A tryptophan sits on one of the helices of this site, with phenylalanines nearby and lysines and glutamates scattered around it. It belongs to the target, a DUF4296 domain-containing protein from Ignavibacteria, and the binder facing it was an antibody Fv.

Target sequence: MKPVKKDSKIILCSLILLFFSLSCNKNKLSEDVAVKVYVEKIVVEEKYATQPDSIVFYKSKIFSKYNTSEEALKLFMYDLGFKSEFWNNFFKKADEYLIQLKKDRVID

Starting design: VH: EVHLVESGGALVKPGGSLKLSCAASGFSIRLYMMSWVRQTPDKRLEWVATIIAGVDLTYYPDSVKGQFTISRDNAKNTLYLQMSSLKSEDTAMYYCSILIYGYLYYWGQGTSVTVSS VL: DVLMTQTPLSLPVSLGDQASISCKSSQSLVASDGTNLLEWYLQKPGQSPKLLVYKASNRFSGVPDRFSGSGSGTDFTLKISRVEAEDLGTYYCFQSYNILRAFGGGTKLEIK

A model of the two together, with the target as the first chain:
């Protein structure tokens, strides 16, 4: 029995697991961060509605600031659809943050 | 002050299509989750669509999934409901609403859709 | 999906009577923080529905204290201690627990 065949399967499985681990770890969002990213994103889209280049620029700054991506946010929010209590808590927190930004005159 | 005005309701034949509009003033629809709710002639209320602010996520009950499409035009501050393959069961007053804290907080006056031969 | 069962469907009263409306859900509406994600809406004749009670027992702004919401889990009640003419209309319970929202069948409060 050749050990090479067994070692190749083990190595391939290890590389696949390592790849998934690196992807998952980089983009995992906590609820509190997801709330901030979500709200700040829609504020930028509102503020720069007529300036597409500014939207692209400032959204990239938000994603860099929180070490995440637009796809990670969309995946997080899609998953909320299957977790009813977290869904309602997320939007409650998002609305509170948005209202606070209005009070602090960060937005109109 | 917040105002929602639905329009586009009509009498249509079964199998027909219709697009409803909800024009908003006094706030930006881009910032809020919005829904369509219908009231059938027997006065029952049914939630039929929700659109999430800022991402392209929409939700529908099984009763209208694949038949209705909720959308918005943020530049026009207007919410839409595209309805296709209309049936007599779709006869209702259609309301749009803004959700705040998850509650149906502001409602429009409604627009009437009648599906009849 | 969450089924919402509301009784009675019609509630004839005399002015000044107490009224009581029941709403039952097919599953618990209790969130992780202990709150009940159930609302009551009132639709007066010729008007759109309006929020009356949220989190099962909290009166919305401007709602008179003769309205009282109670209950937990799957069983909820709305009481009106002394019915006035302005309270006439149709009352709906509504679960905001999950994204697939649902109303109760409605209770029409009307004069005998």
């Amino acid at each position: 029995m050749k050990p090479v065949k067994k070692d190749s399967k083990i190595i391939l499985c290890s590389l696949i697991l390592l790849f998934f681990s690196l992807s998952c770890n980089k983009n995992k969002l906590s609820e509190d961060v997801a709330v901030k990213v979500y709200v700040e994103k829609i504020v930028v889209e509102e503020k720069y509605a007529t300036q597409p280049d500014s939207i692209v620029f400032y959204k990239s700054k938000i994603f860099s600031k929180y070490n995440t991506s637009e796809e990670a946010l969309k995946l997080f929010m899609y998953d909320l659809g299957f977790k009813s209590e977290f869904w309602n808590n997320f939007f409650k927190k998002a609305d509170e943050y948005l209202i606070q930004l209005k009070k602090d005159r960060v937005i109109d | 002050e917040v105002h929602l005005v639905e329009s586009g309701g009509a009498l249509v034949k079964p199998g027909g299509s219709l697009k409803l509009s909800c024009a908003a003033s006094g706030f930006s629809i881009r910032l809020y989750m919005m829904s369509w709710v219908r009231q059938t002639p027997d006065k029952r209320l049914e939630w039929v669509a929700t659109i999430i602010a800022g991402v392209d996520l929409t939700y529908y009950p099984d009763s209208v999934k694949g038949q209705f499409t909720i959308s918005r035009d943020n530049a026009k501050n207007t919410l839409y409901l595209q309805m296709s393959s209309l049936k007599s069961e779709d006869t209702a007053m259609y309301y749009c609403s803004i959700l705040i804290y998850g509650y149906l907080y502001y409602w429009g006056q409604g627009t009437s859709v009648t599906v009849s031969s | 999906d969450v089924l919402m069962t509301q009784t009675p469907l019609s509630l004839p009263v005399s002015l000044g009577d107490q009224a009581s409306i029941s709403c039952k859900s097919s599953q618990s509406l209790v969130a992780s923080d202990g709150t009940n994600l159930l609302e009551w809406y009132l639709q007066k004749p010729g008007q759109s529905p309006k929020l009356l009670v949220y989190k099962a027992s909290n009166r919305f702004s401007g709602v008179p204290d003769r309205f009282s919401g109670s209950g937990s889990g799957t069983d909820f009640t709305l009481k009106i201690s002394r019915v006035e003419a302005e309270d006439l209309g149709t009352y709906y319970c509504f679960q905001s627990y999950n994204i697939l929202r649902a109303f109760g069948g409605g209770t029409k409060l009307e004069i005998k």

HC and LC mark the binder's heavy and light chains, each numbered sequentially, and residues without either label belong to the target. Nothing here was measured: a computational model predicted each interface and judged every change in binding.

In the starting design, HC Ile52, HC Tyr59 and LC Ile99 gathered around that tryptophan, Trp87. CDR-H1 lay against Glu46 and Leu98, CDR-H3 against Asp95, and CDR-L3 beside Ser84 and Asn88.

## Mutant 1: LC S96A

LC Ser96, in CDR-L3, hydrogen-bonded to Asn88 through its backbone. Replacing it with alanine gave a better predicted binder, which became the best design so far. The bond survived, as it needed no serine hydroxyl. Alanine may suit the loop itself, but the contacts did not explain the gain.

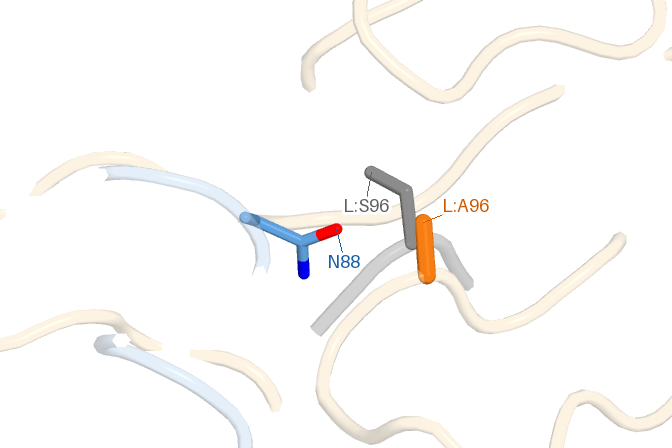
LC S96A beside Asn88, with the old side chain in gray, the new one in orange and the target in blue. Throughout, dashed lines are the polar contacts of just the one model drawn; the discussion ignores those that don't recur across predictions.

## Mutant 2: LC L100K

LC Leu100, further along CDR-L3, had no steady contact with the target. With lysine there, the mutant was a poorer predicted binder and was dropped. Lysine found no lasting partner either, and LC Leu37 lost touch with Asn88. A charge in place of a hydrophobic side chain may have unsettled the light-chain loops.

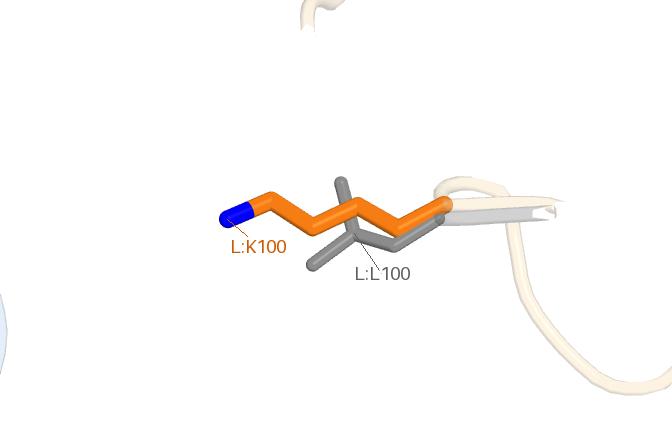
LC L100K, with the old binder laid onto the new pose and no target residue near enough to draw.

## Mutant 3: HC R30K

HC Arg30, in CDR-H1, rested against Glu45 and Glu46 and formed a salt bridge with the latter. Lysine made for a poorer predicted binder than the best design so far. It kept the salt bridge but let go of Glu45, while HC Ser28 and HC Leu31 both lost Glu46. Arginine's longer reach and broad, flat tip probably fitted this acidic patch more closely.

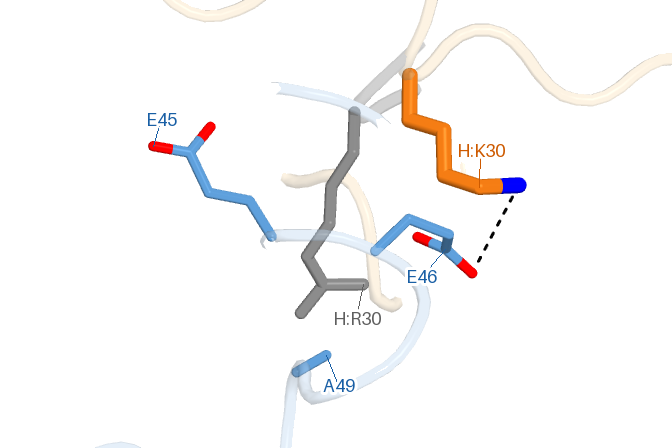
HC R30K with Glu45, Glu46 and Ala49.

## Mutant 4: LC N98D

LC Asn98, in CDR-L3, lay against Ser84. Aspartate, almost the same shape but negatively charged, produced a far better predicted binder. This replacement joined LC S96A in the best design so far.

The aspartate only grazed Phe82 and Ser84, but the binder shifted on the target. CDR-H1 gave up bonds to Glu46, HC Arg30 paired with Asp95 instead, HC Ile29 settled onto Leu98, and HC Leu57 reached Lys74. The gain probably came from this new seating, though the contacts did not show why aspartate favored it.

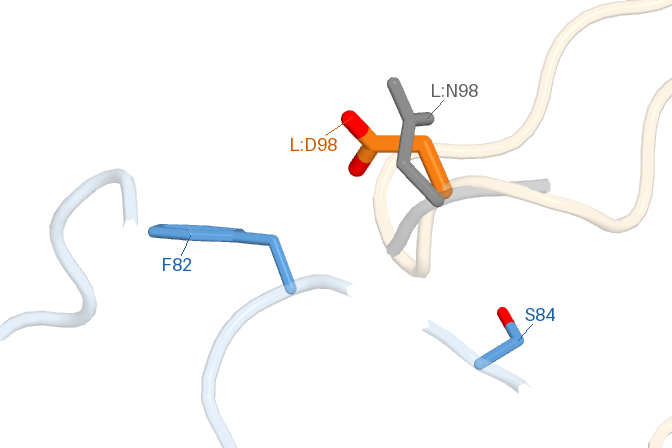
LC N98D with Phe82 and Ser84, the old binder laid onto the new pose.

## Mutant 5: LC Y97L

In the new pose, LC Tyr97 used its backbone to hydrogen-bond with both the backbone and side chain of Ser84. The leucine mutant was a far poorer predicted binder. Only the backbone-to-backbone bond remained, and across the interface the HC Ile29–Leu98 and HC Arg30–Asp95 contacts disappeared. The ring may have helped hold CDR-L3 in shape, so tyrosine stayed.

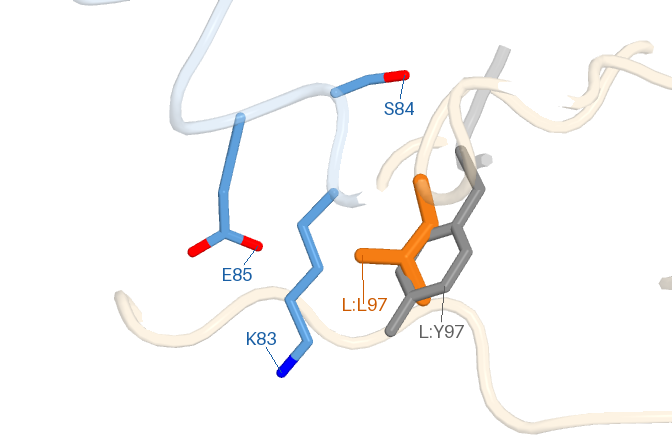
LC Y97L with Lys83, Ser84 and Glu85.

## Mutant 6: HC L31A

HC Leu31, in CDR-H1, now only brushed Tyr38. Trimming it to alanine yielded a far poorer predicted binder, which was set aside. No reliable pose emerged, so there were no new contacts to read. Leucine may have been supporting its loop more than gripping the target.

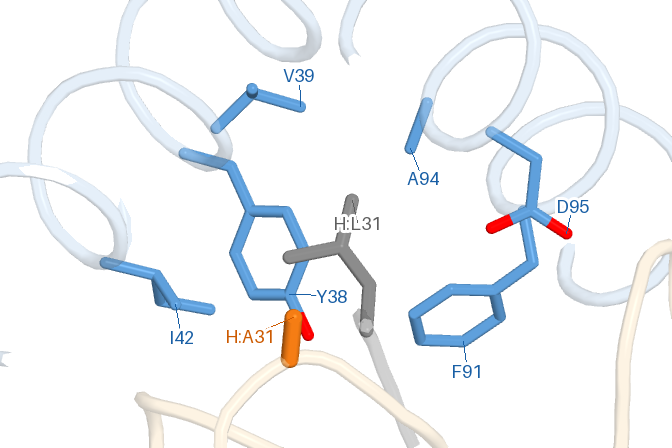
HC L31A with Tyr38, Ile42, Phe91 and Asp95 among the surrounding residues.

## Mutant 7: HC A53P

The backbone of HC Ala53, in CDR-H2, hydrogen-bonded to Tyr38. Proline here was a step down to a poorer predicted binder. It kept that bond and added packing against Phe91, but the pose moved, HC Val55 lost Leu73, and HC Arg30 parted from Asp95. Proline's rigid ring may have restricted the loop at a cost greater than the added packing could repay.

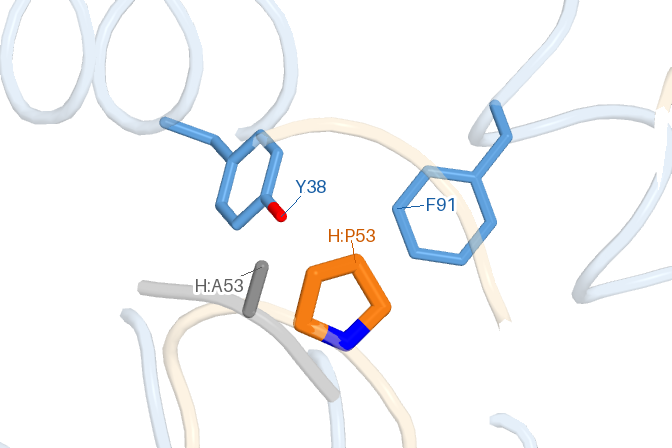
HC A53P with Tyr38 and Phe91.

## Mutant 8: HC Y59I

HC Tyr59, in CDR-H2, leaned on Phe82 in a target loop. Isoleucine left the design a far poorer predicted binder. The new side chain held no steady contact, the pose shifted, and HC Leu57 came away from Lys74. A short, branched residue probably could not reach Phe82 as the aromatic ring had.

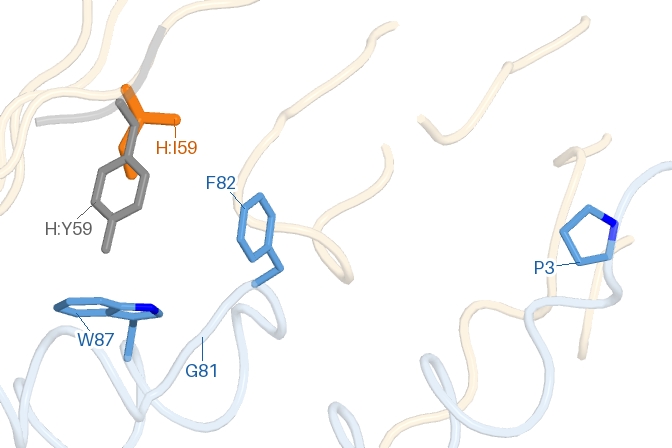
HC Y59I with Gly81, Phe82, Trp87 and Pro3.

## Mutant 9: HC T58H

Next door, HC Thr58 made no consistent contact with the target. The histidine mutant came out as a far poorer predicted binder than the best design so far. Histidine gained no regular partner, and the distant HC Arg30–Asp95 salt bridge was lost. Threonine may help brace CDR-H2, but the local contacts offered no explanation.

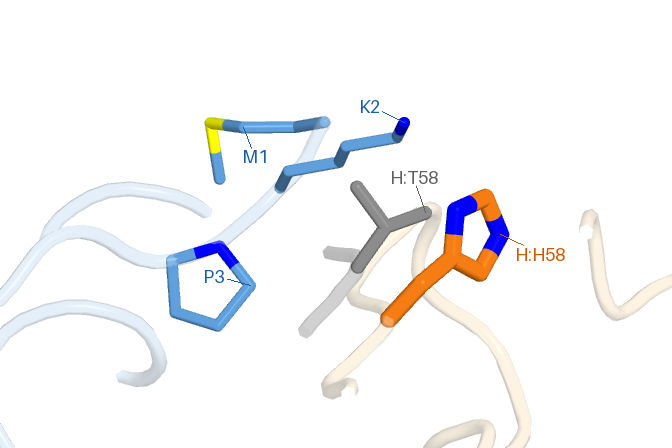
HC T58H with Met1, Lys2 and Pro3.

## Mutant 10: LC I99K

LC Ile99, in CDR-L3, nestled against Phe82 and Trp87 while its backbone hydrogen-bonded to Phe82 and Ser84. A far poorer predicted binder resulted when lysine took its place. The model could not settle on a pose. Most likely, a charged side chain was costly to bury among aromatic rings that isoleucine had covered comfortably.

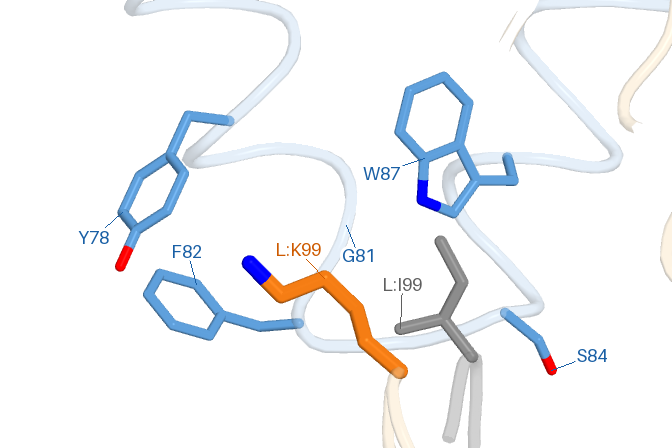
LC I99K with Tyr78, Phe82, Ser84 and Trp87 among the nearby residues.

## Mutant 11: HC L31I

HC Leu31, with its faint touch on Tyr38, was next replaced by its isomer. This mutant was a poorer predicted binder, though the drop was smaller than with alanine. Isoleucine packed against Tyr38, Ile42, Ala94, Asp95 and Leu98, and its backbone bonded to Tyr38. However, HC Ile29 left Leu98 and HC Arg30 swung back to Glu46. Together, the replacements here suggested that leucine's particular size and branching held CDR-H1 in a favorable arrangement.

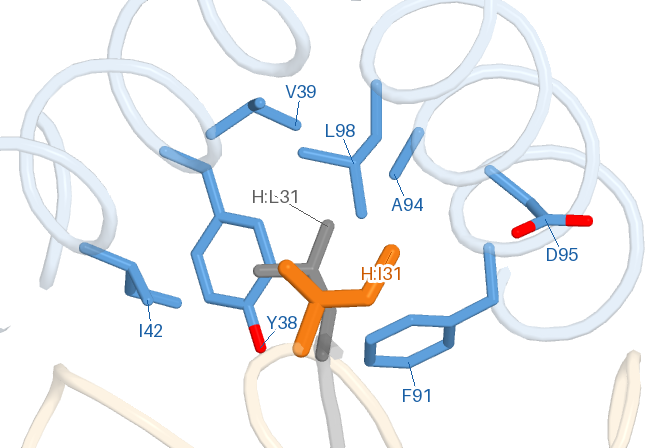
HC L31I with Tyr38, Ile42, Ala94, Asp95 and Leu98 among its neighbors.

## Mutant 12: HC Y101L

HC Tyr101, in CDR-H3, lay across Lys92 and Asp95 and hydrogen-bonded to the aspartate. With leucine, the design became a far poorer predicted binder. The pose shifted, leaving leucine against Asp95, Glu96 and Ile99, with a backbone bond to Asp95, and HC Arg30 returned to Glu46. Tyrosine's broad ring and hydroxyl probably suited this charged helix face better than a purely hydrophobic group.

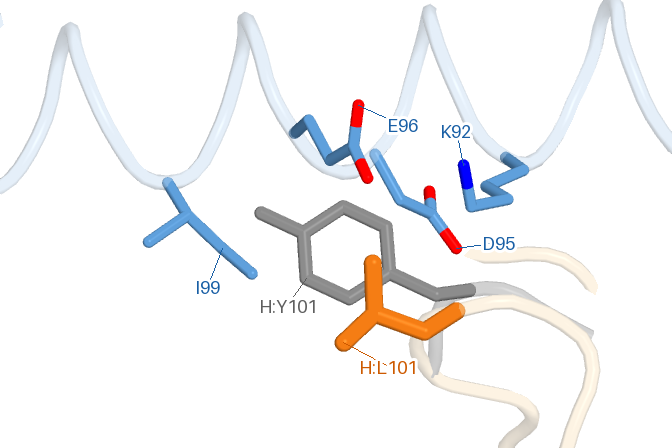
HC Y101L with Lys92, Asp95, Glu96 and Ile99, the old binder laid onto the new pose.

## Mutant 13: HC V55M

HC Val55, in CDR-H2, was tucked against Tyr38, Leu73 and Met77. Methionine gave a poorer predicted binder, so valine stayed. The longer side chain kept those partners and added Lys41 and Lys74, but HC Ala53 lost its bond to Tyr38, and the HC Arg30–Asp95 pair broke. The extra length may have nudged the loop out of place.

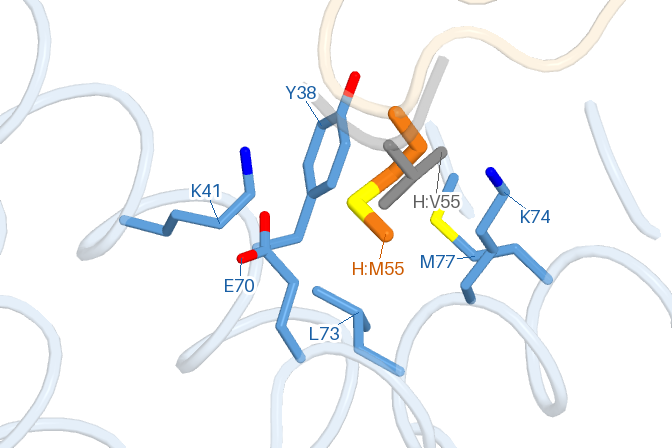
HC V55M with Tyr38, Lys41, Glu70, Leu73, Lys74 and Met77.

## Mutant 14: HC I52F

HC Ile52, in CDR-H2, packed against Trp87 and Phe91. Adding a phenylalanine to this aromatic cluster made a far poorer predicted binder. The ring touched the same residues, while HC Val55 lost Leu73 and HC Ile29 lost Leu98. Its bulk probably crowded a space that isoleucine already filled.

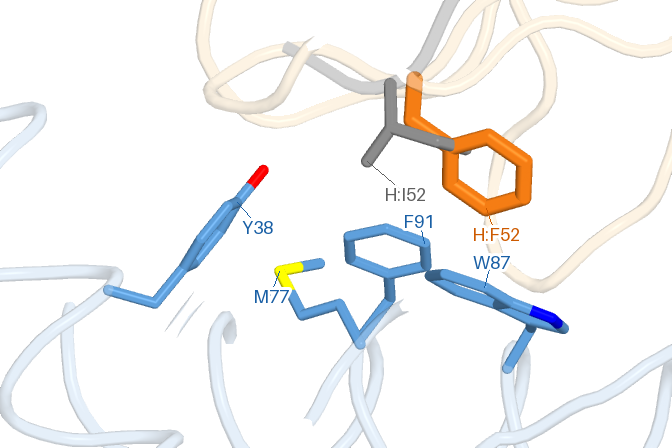
HC I52F with Tyr38, Met77, Trp87 and Phe91.

## Mutant 15: HC L57F

HC Leu57, also in CDR-H2, sat against Lys74, Met77 and Tyr78 along one target helix. The phenylalanine mutant was a far poorer predicted binder. The pose moved, and the ring was left just skimming Lys74, away from Met77 and Tyr78. A rigid ring apparently could not follow the surface as leucine had.

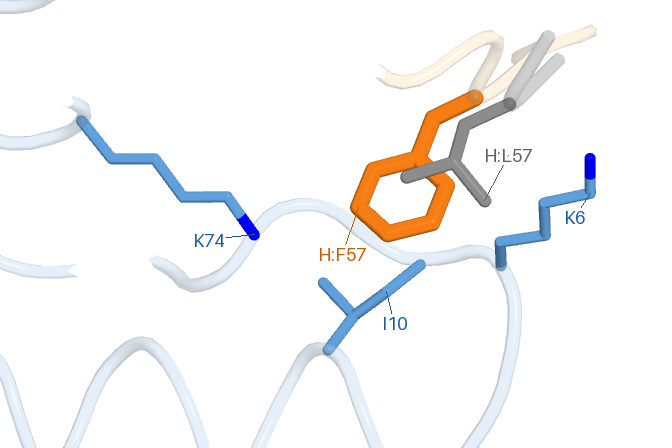
HC L57F with Lys6, Ile10 and Lys74, the old binder laid onto the new pose.

## What the predictions favor

The best design overall was LC S96A/N98D, a far better predicted binder than the starting design, with a confidently modelled interface.

Final design: VH: EVHLVESGGALVKPGGSLKLSCAASGFSIRLYMMSWVRQTPDKRLEWVATIIAGVDLTYYPDSVKGQFTISRDNAKNTLYLQMSSLKSEDTAMYYCSILIYGYLYYWGQGTSVTVSS VL: DVLMTQTPLSLPVSLGDQASISCKSSQSLVASDGTNLLEWYLQKPGQSPKLLVYKASNRFSGVPDRFSGSGSGTDFTLKISRVEAEDLGTYYCFQAYDILRAFGGGTKLEIK

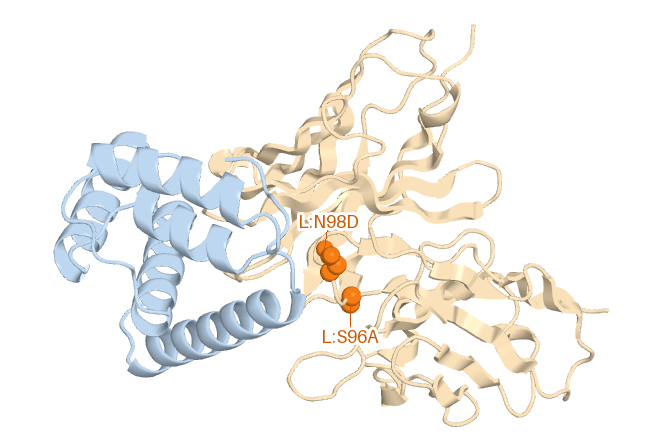
The final complex, with the target in pale blue, the binder in pale orange and the replaced side chains as orange spheres.

On this target, the predictions favor modest aliphatic side chains over the hydrophobic core: HC Ile52 on Trp87 and Phe91, LC Ile99 on Phe82 and Trp87, and HC Val55 and HC Leu57 along the helix carrying Met77. They favor tyrosines at HC 59, against Phe82, and HC 101, across Lys92 and Asp95. CDR-L3 does best with Ala96, Tyr97 and Asp98 in the light chain, its backbone bonded to the target's Phe82 and Ser84. In CDR-H1, the preferred arrangement keeps HC Leu31, with HC Ile29 on Leu98 and HC Arg30 paired with Asp95.

The predictions argue against extra bulk or proline in CDR-H2, lysine at LC 99 or LC 100, and trading these tyrosines for aliphatic residues. They also warn against chasing local contacts that unseat other loops, and against assuming that a residue with little target contact, such as HC Thr58, is free to change.